The target is SdhE, an FAD assembly factor from an unclassified Candidatus Pelagibacter, or possibly one domain of it. The site is a helical surface that mixes charged and hydrophobic side chains, and the binder is a 121-residue nanobody.

Target sequence: MNEISILKKKIIYIAQHRGIKEMDILLSEFVKKYLDELTSIELNDLYEFLQHNDNNIFDWYNNKISLPSNSITSRLKNFKI

Starting binder: EVQLVESGGGLVQAGGFLRLSCELRGSTFNVYTMAWFRQAPGKEREFVAGMSYRGTTREFVKGRFTISRDNAKSTVYLQMSSLKPEDTAIYFCARAFILSELRPDSPDTYWGRGTQVTVSS

In silico complex, binder last:
């Protein structure tokens, strides 16, 4: 099994297992749409971003707080279900 | 089979230099964050230096220890200078996809077998 497949499985799992329903839905749908078009660096950047807790991601998405940006954050912030 | 193979440890006098090497075999190197940890007798394993998948470094022993990598050789290095007796430890190479997974208690960390560094006074 190649390392990219392992990383994608980790991303899918963490996106689908959030403690806030809104984040579960948003992150799962983002992953469903974009995961297979991401480069290895973008996959690592997404995985790193998903380590933030749900409240921080939710508040960041709604422009309440700032979080460090990376190669995936603009696309995620602009993603609408 | 995936292996992390450390080398370059040994006995050195205080003020001396060593370069540790760690080769990743059996796996793609470029996707990983690589790190060095150390464990002195009776102490917990502690972070020494890391280099992310993007090449960003974090070094706990600033000014004395420098991490680098050579992707063509699938190898990460720890250049150790101005060595002190308190640097005596087993030095472990480690890998994970991201830095936050690199922890002694994490099942996502893959560890090498370690190489002994002994600094005599």
């Amino acid at each position: 099994m190649n390392e990219i497949s392992i990383l994608k499985k980790k991303i899918i799992y963490i996106a689908q297992h959030r403690g806030i329903k809104e984040m579960d839905i948003l992150l799962s749908e983002f992953v469903k749409k974009y995961l297979d078009e991401l480069t290895s660096i973008e996959l690592n950047d997404l995985y790193e971003f998903l380590q933030h807790n749900d409240n921080n991601i939710f508040d960041w998405y709604n422009n309440k707080i700032s979080l460090p940006s990376n190669s995936i954050t603009s696309r995620l912030k602009n993603f609408k279900i | 089979e995936v292996q992390l193979v450390e080398s370059g440890g040994g006995l050195v006098q205080a003020g001396g230099f060593l370069r540790l090497s760690c080769e990743l075999r059996g796996s793609t190197f470029n996707v990983y964050t690589m790190a060095w940890f150390r464990q002195a007798p009776g102490k917990e394993r502690e972070f020494v230096a890391g280099m992310s998948y993007r090449g960003t470094t974090r070094e706990f022993v600033k000014g004395r220890f420098t991490i680098s990598r050579d992707n063509a050789k699938s190898t990460v290095y720890l250049q150790m200078s101005s060595l002190k007796p308190e640097d005596t430890a087993i030095y472990f190479c480690a890998r994970a996809f991201i830095l936050s997974e690199l922890r002694p208690d994490s099942p996502d960390t893959y560890w090498g077998r370690g190489t002994q560094v002994t600094v005599s006074s």

Numbering is sequential along each chain rather than by an antibody scheme. All structures and binding outcomes here are predictions, with no measured affinities behind them.

Initially, the binder's CDR1 loop meets target E3 and N44, while CDR2 reaches N44, D45 and E48. CDR3 spans the target surface from E3, I6, L7 and K10 across to N44, Y47, E48 and Q51. Each trial is compared with the template, the best design so far.

Q: Would the binder bind better or worse after Y to F at position 32 and L to W at position 99?

A: Better, by prediction, and both substitutions enter the template. In CDR1, F32 rests against target E3 as tyrosine did, so the hydroxyl seems dispensable. In CDR3, L99 had no lasting contact, while the larger W99 grazes target E48. These small differences do not explain the gain or show which substitution earns it.

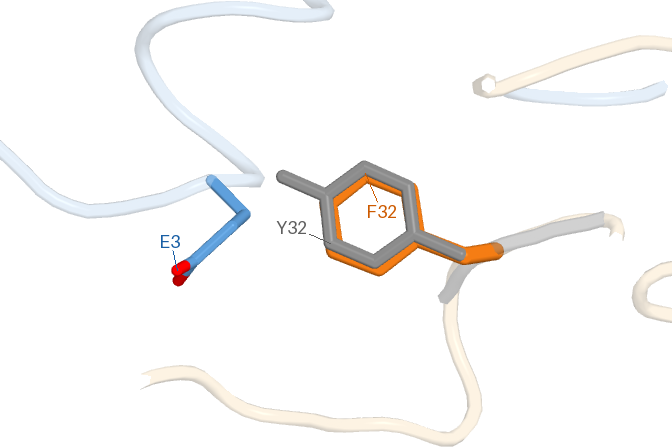
Y to F at binder position 32 beside target E3, with the old side chain gray, the new one orange and target residues blue. The close-ups each come from a single predicted structure, whose polar contacts are dashed; a bond that most other predictions lack is treated as absent in the text.

Q: Would swapping the template for a variant with T to K at position 28 and I to Y at position 98 improve our hit?

A: No, it is a predicted setback. Binder T28 hydrogen-bonds to target E3, whereas lysine lies against target I4 and forms no salt bridge. Y98 touches target Y47, E48 and Q51, as isoleucine did. Binder Y53 gains contacts, but the lost hydrogen bond or the bulkier residue at 98 may outweigh them.

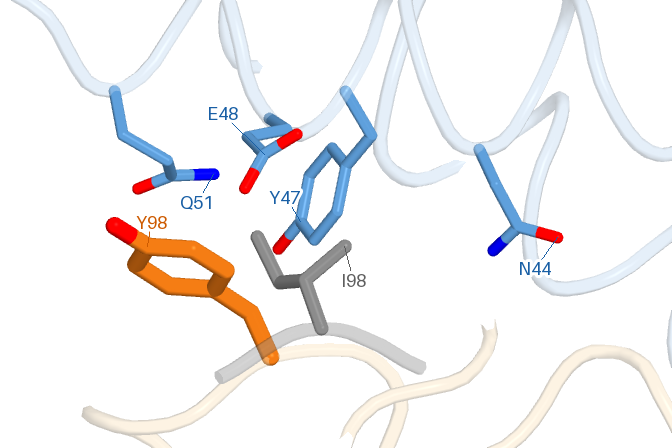
I to Y at binder position 98, with target N44, Y47, E48 and Q51.

Q: Does V to L at position 31, together with Y to W at position 53, favour or disfavour binding?

A: It does neither in the prediction, so the template stays. Binder L31 keeps the backbone hydrogen bond to target N44 and extends to E3 and I4. In CDR2, W53 still touches target N44 and hydrogen-bonds to D45, but leans on E48 where tyrosine hydrogen-bonded to it. A gain and a loss could be cancelling.

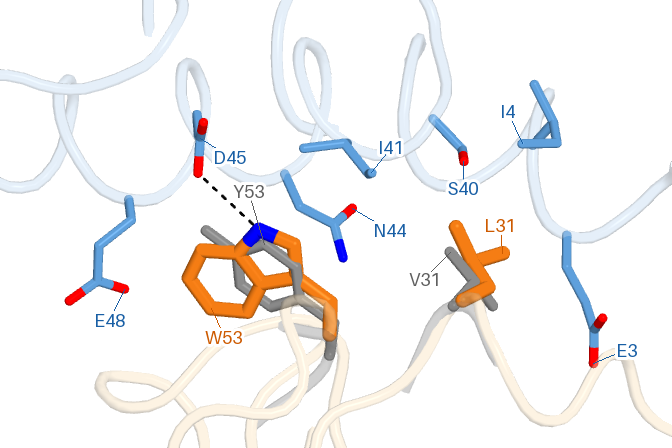
Y to W at binder position 53 and V to L at position 31, with target E3, I4, N44, D45 and E48.

Q: Is binding stronger or weaker after E to W at position 101?

A: Far weaker, by prediction, and the variant cannot be placed reliably on the target. Binder E101, in CDR3, forms a salt bridge with target K10 and both touches and hydrogen-bonds to Y47. A bulky, neutral indole cannot replace that carboxylate, which probably helps anchor the loop.

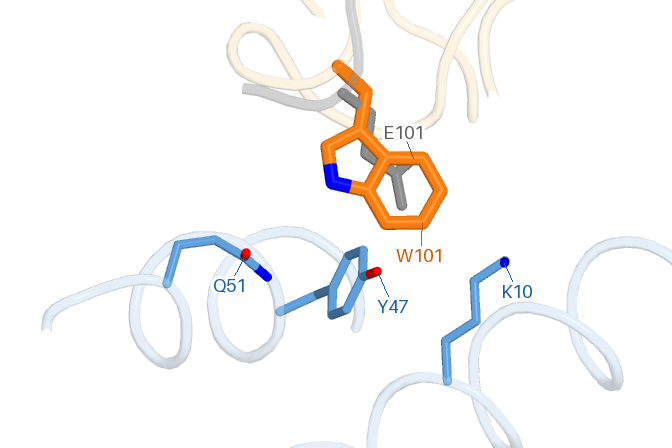
E to W at binder position 101, with target K10, Y47 and Q51.

Q: Would V to L at position 31 alone improve on the template?

A: Yes, it is a predicted improvement and is carried forward. The longer side chain appears to fill space beside target E3 and I4, while the backbone bond to N44 persists. Binder F97 leaves target E3, which gains a backbone hydrogen bond from binder T28 and a salt bridge from binder R95. This suggests that W53 offset leucine's benefit in the earlier pair.

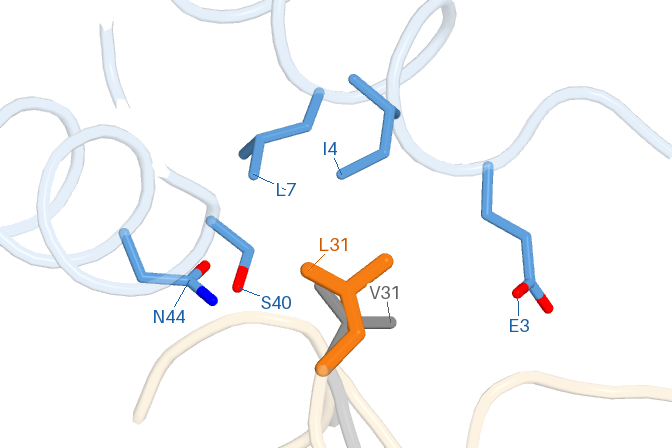
V to L at binder position 31, with target E3, I4, L7, S40 and N44.

Q: Does T to V at position 33 favour or disfavour binding?

A: It strongly disfavours predicted binding. Neither side chain at this CDR1 position holds a contact with the target, so the effect is presumably indirect. Binder Y53 loses its packing and backbone bond with target D45 and its hydrogen bond to E48, although binder F97 gains a backbone bond to N44. Removing the threonine hydroxyl may disturb the neighbouring loops in this template.

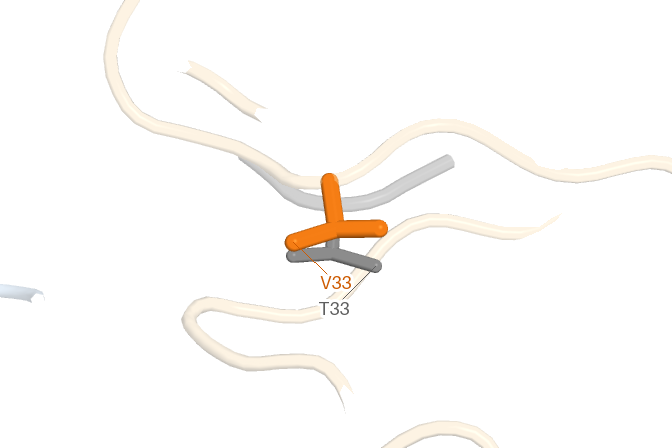
T to V at binder position 33, with no target residue near enough to be drawn.

Q: Would the binder bind better or worse after S to T at position 100?

A: Neither, it is predicted to be similar, and serine stays. Both residues only brush target Q51 from CDR3. The hydroxyl is preserved, and the added methyl apparently finds little to do.

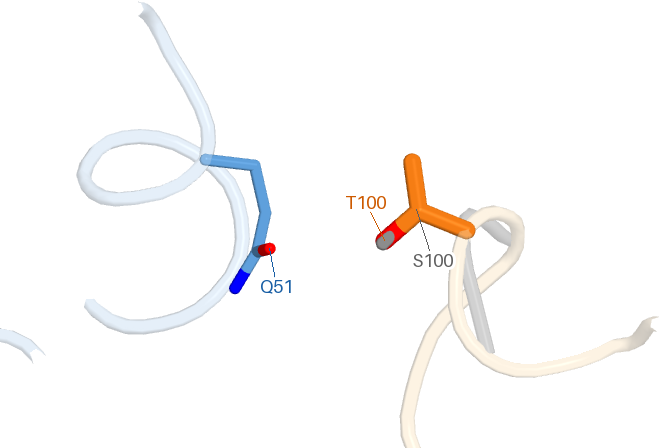
S to T at binder position 100, with target Q51.

Q: Would T to V at position 33, R to S at position 54 and L to I at position 102 together improve our hit?

A: Yes, this is a predicted improvement, and all three join the template. Binder S54 gives up arginine's salt bridge with target D45, and none of the new residues holds a target contact. Binder Y53 loses hydrogen bonds to target E48 and the D45 backbone. However, the binder's backbone gains bonds from F97 to target N44 and from W99 and S100 to E48, suggesting that CDR3 seats more closely. Since V33 alone scored poorly, its effect evidently depends on its companions, whose roles cannot be separated.

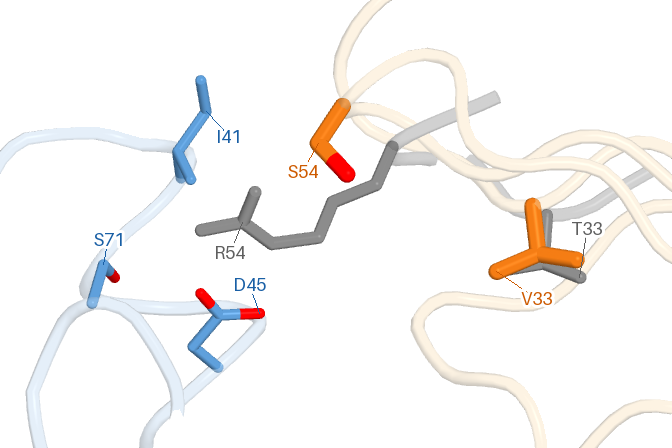
R to S at binder position 54 and T to V at position 33, with target I41, D45 and S71.

Q: What do Y to F at position 53, F to Y at position 97 and S to R at position 100 do to binding?

A: They strongly disfavour it in the prediction. Without a hydroxyl, binder F53 loses target D45 and I41, keeping only N44. Binder Y97 hydrogen-bonds to the backbone of target E3 but loses Y47 and N44. Binder R100 bonds to the backbone of target Q51, while the bonds from positions 99 and 100 to E48 vanish. Any of these losses could contribute.

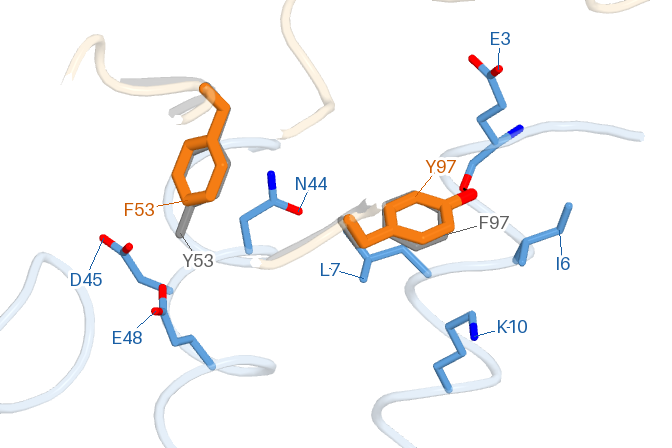
F to Y at binder position 97 and Y to F at position 53, with target E3, I6, L7, K10, N44 and D45.

Q: Is binding better or worse after Y to R at position 53 and D to E at position 108?

A: Much worse, by prediction. Binder E108 preserves the salt bridge with target K10, but R53 keeps only N44 of tyrosine's partners. Hydrogen bonds from binder T28 to target E3, and from the CDR3 backbone to E48, also disappear. The contacts point toward position 53, though this pair cannot establish that.

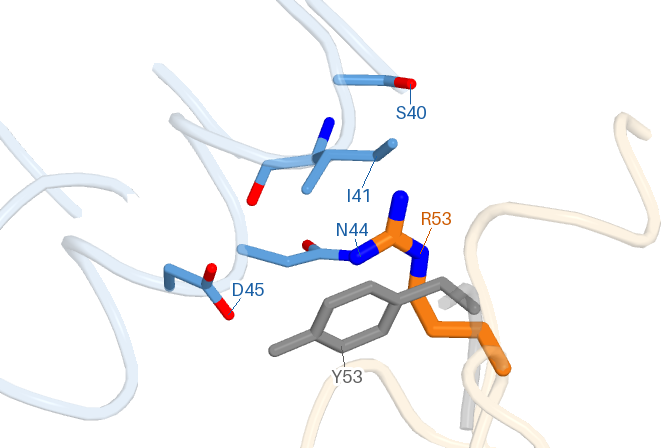
Y to R at binder position 53, with target S40, I41, N44 and D45.

Q: Would the variant with S to T at position 27 improve on the template?

A: No, it is a predicted setback. Binder T27 keeps the hydrogen bond to target E3 and adds packing there, as does binder F97. However, neighbouring T28 loses its hydrogen bonding to E3. The extra methyl may crowd an arrangement that serine fits well.

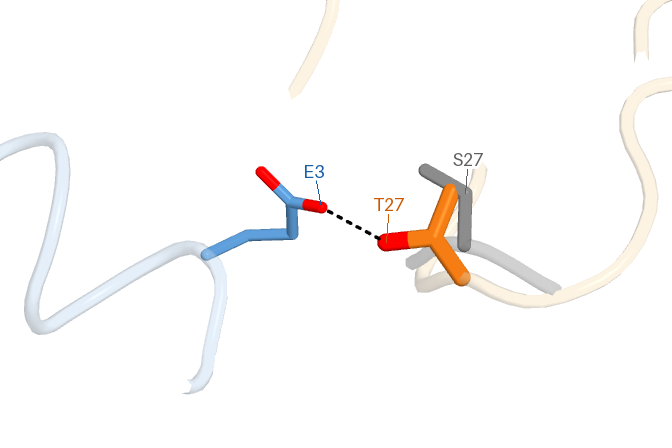
S to T at binder position 27, with target E3.

Q: Do I to V at position 98 and S to I at position 100 favour or disfavour binding?

A: They markedly disfavour modelled binding. The shorter binder V98 retains target Y47 and E48 but no longer reaches N44 or Q51. Binder I100 still touches target Q51 but loses serine's hydrogen bonding to E48. Thinner packing and the missing hydroxyl are both plausible causes.

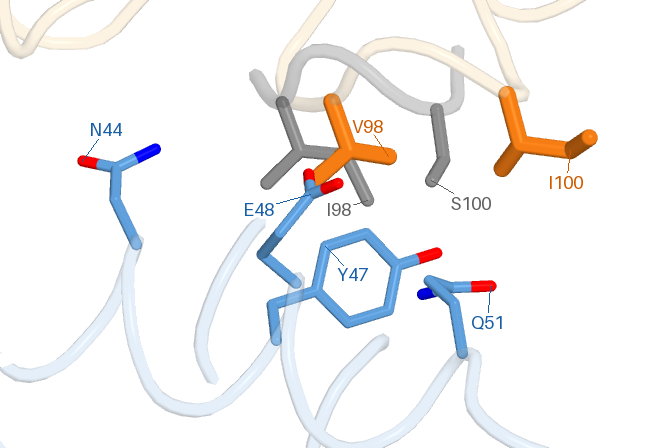
I to V at binder position 98 and S to I at position 100, with target N44, Y47, E48 and Q51.

Q: Would the binder bind better or worse after Y to R at position 53 alone?

A: Far worse, the prediction says. Arginine forms salt bridges with target D45 and E48 and still touches N44, but loses tyrosine's packing against I41 and D45. Binder T28, F97 and W99 also lose hydrogen bonds to the target. Matching charges apparently cannot replace the ring's fit, and this substitution could account for the earlier drop with E108.

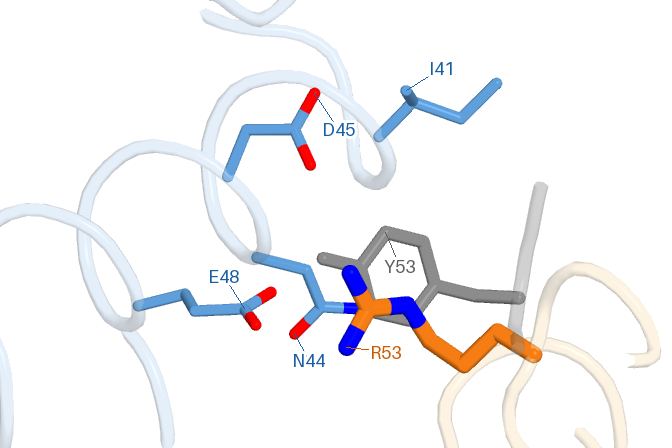
Y to R at binder position 53, with target I41, N44, D45 and E48.

Q: Would T to G at position 28 with I to H at position 98 improve our hit?

A: No, it is a large predicted setback, leaving no trustworthy model of the complex. Glycine removes the binder hydroxyl that bonds to target E3 and may loosen CDR1. Histidine puts a polar ring where isoleucine nestles among target N44, Y47, E48 and Q51. Either could be responsible.

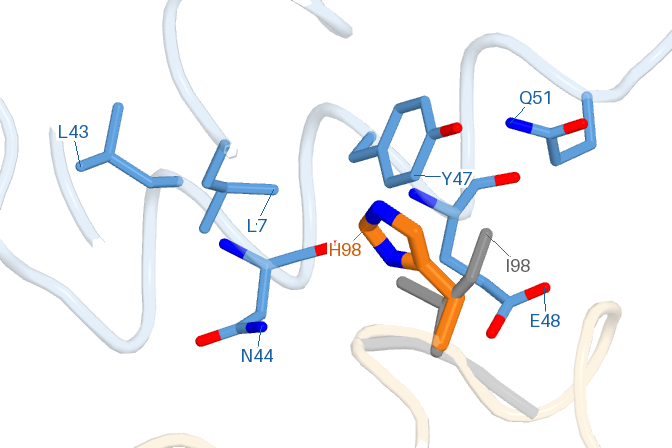
I to H at binder position 98, with the variant laid onto the template's pose near target N44, Y47, E48 and Q51.

Q: How do Y to L at position 53, F to W at position 97 and D to Y at position 108 affect binding?

A: They heavily disfavour predicted binding. The binder shifts position, and none of the new residues holds a target contact. Tyrosine's bond to target D45, phenylalanine's hydrophobic fit and the salt bridges from binder D108 and E101 to target K10 are all gone. With so much altered, no single cause stands out.

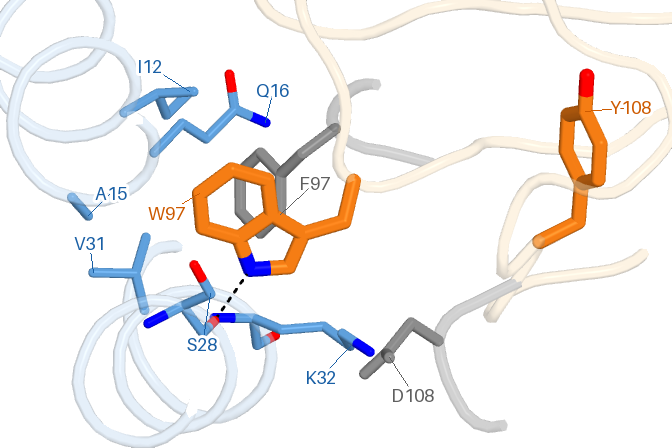
F to W at binder position 97 and D to Y at position 108, with the old binder laid onto the new pose near target I12, A15, Q16, S28, V31 and K32.

Q: Is binding better or worse after G to S at position 26 and F to M at position 97?

A: Much worse, by prediction, with the binder's placement uncertain. Binder G26 only skims target E3, though serine could restrict its backbone. Binder F97 sits among target I6, L7, K10 and Y47, where flexible methionine may be a poor stand-in for a flat ring. The two effects cannot be told apart.

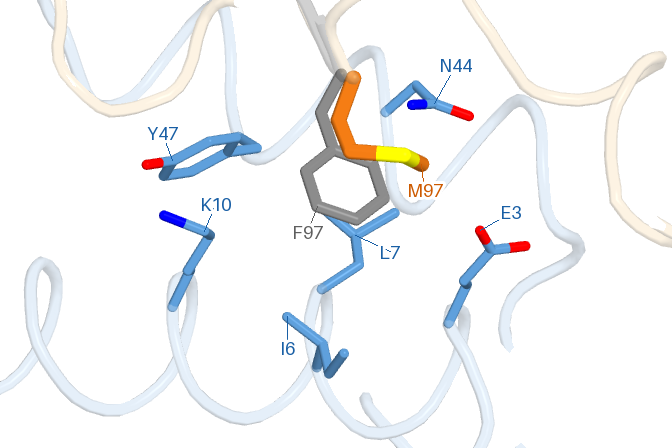
F to M at binder position 97, with the variant laid onto the template's pose near target I6, L7, K10 and Y47.

The best design overall carries L31, F32, V33, S54, W99 and I102. It is predicted to bind far better than the starting nanobody, with a confidently modelled interface.

Final binder: EVQLVESGGGLVQAGGFLRLSCELRGSTFNLFVMAWFRQAPGKEREFVAGMSYSGTTREFVKGRFTISRDNAKSTVYLQMSSLKPEDTAIYFCARAFIWSEIRPDSPDTYWGRGTQVTVSS

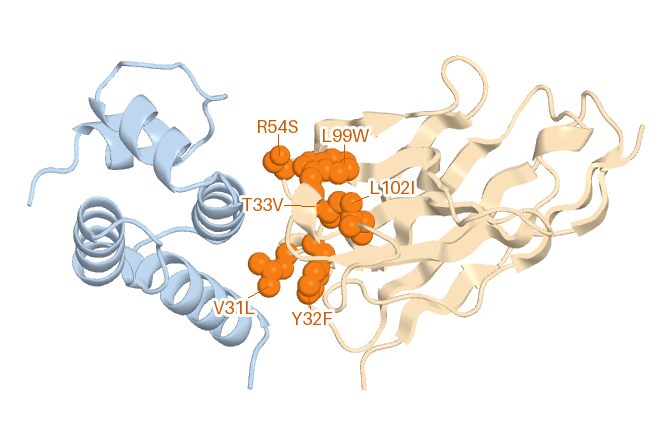
The whole final complex, with the target pale blue, the binder pale orange and side chains that differ from the start as orange spheres.

For this target, the predictions favour small hydroxyl residues at binder positions 27 and 28, with R95, around target E3, and leucine at 31 reaching I4. They favour tyrosine at 53 against target I41, N44 and D45, and acidic residues at 101 and 108 facing K10. Binder F97 and I98 supply the central packing, while serine at 100 and the adjoining backbone bond to target E48, although the preferences at 28, 97, 98, 100 and 108 rest largely on combined substitutions.

The predictions argue against arginine at 53, tryptophan at 101, threonine at 27 and valine at 33 without its accompanying substitutions. Every variant that replaces F97 or I98 also fares worse. Overall, close fit and preserved hydrogen bonding appear to matter more here than adding positive charge opposite the target's acidic residues.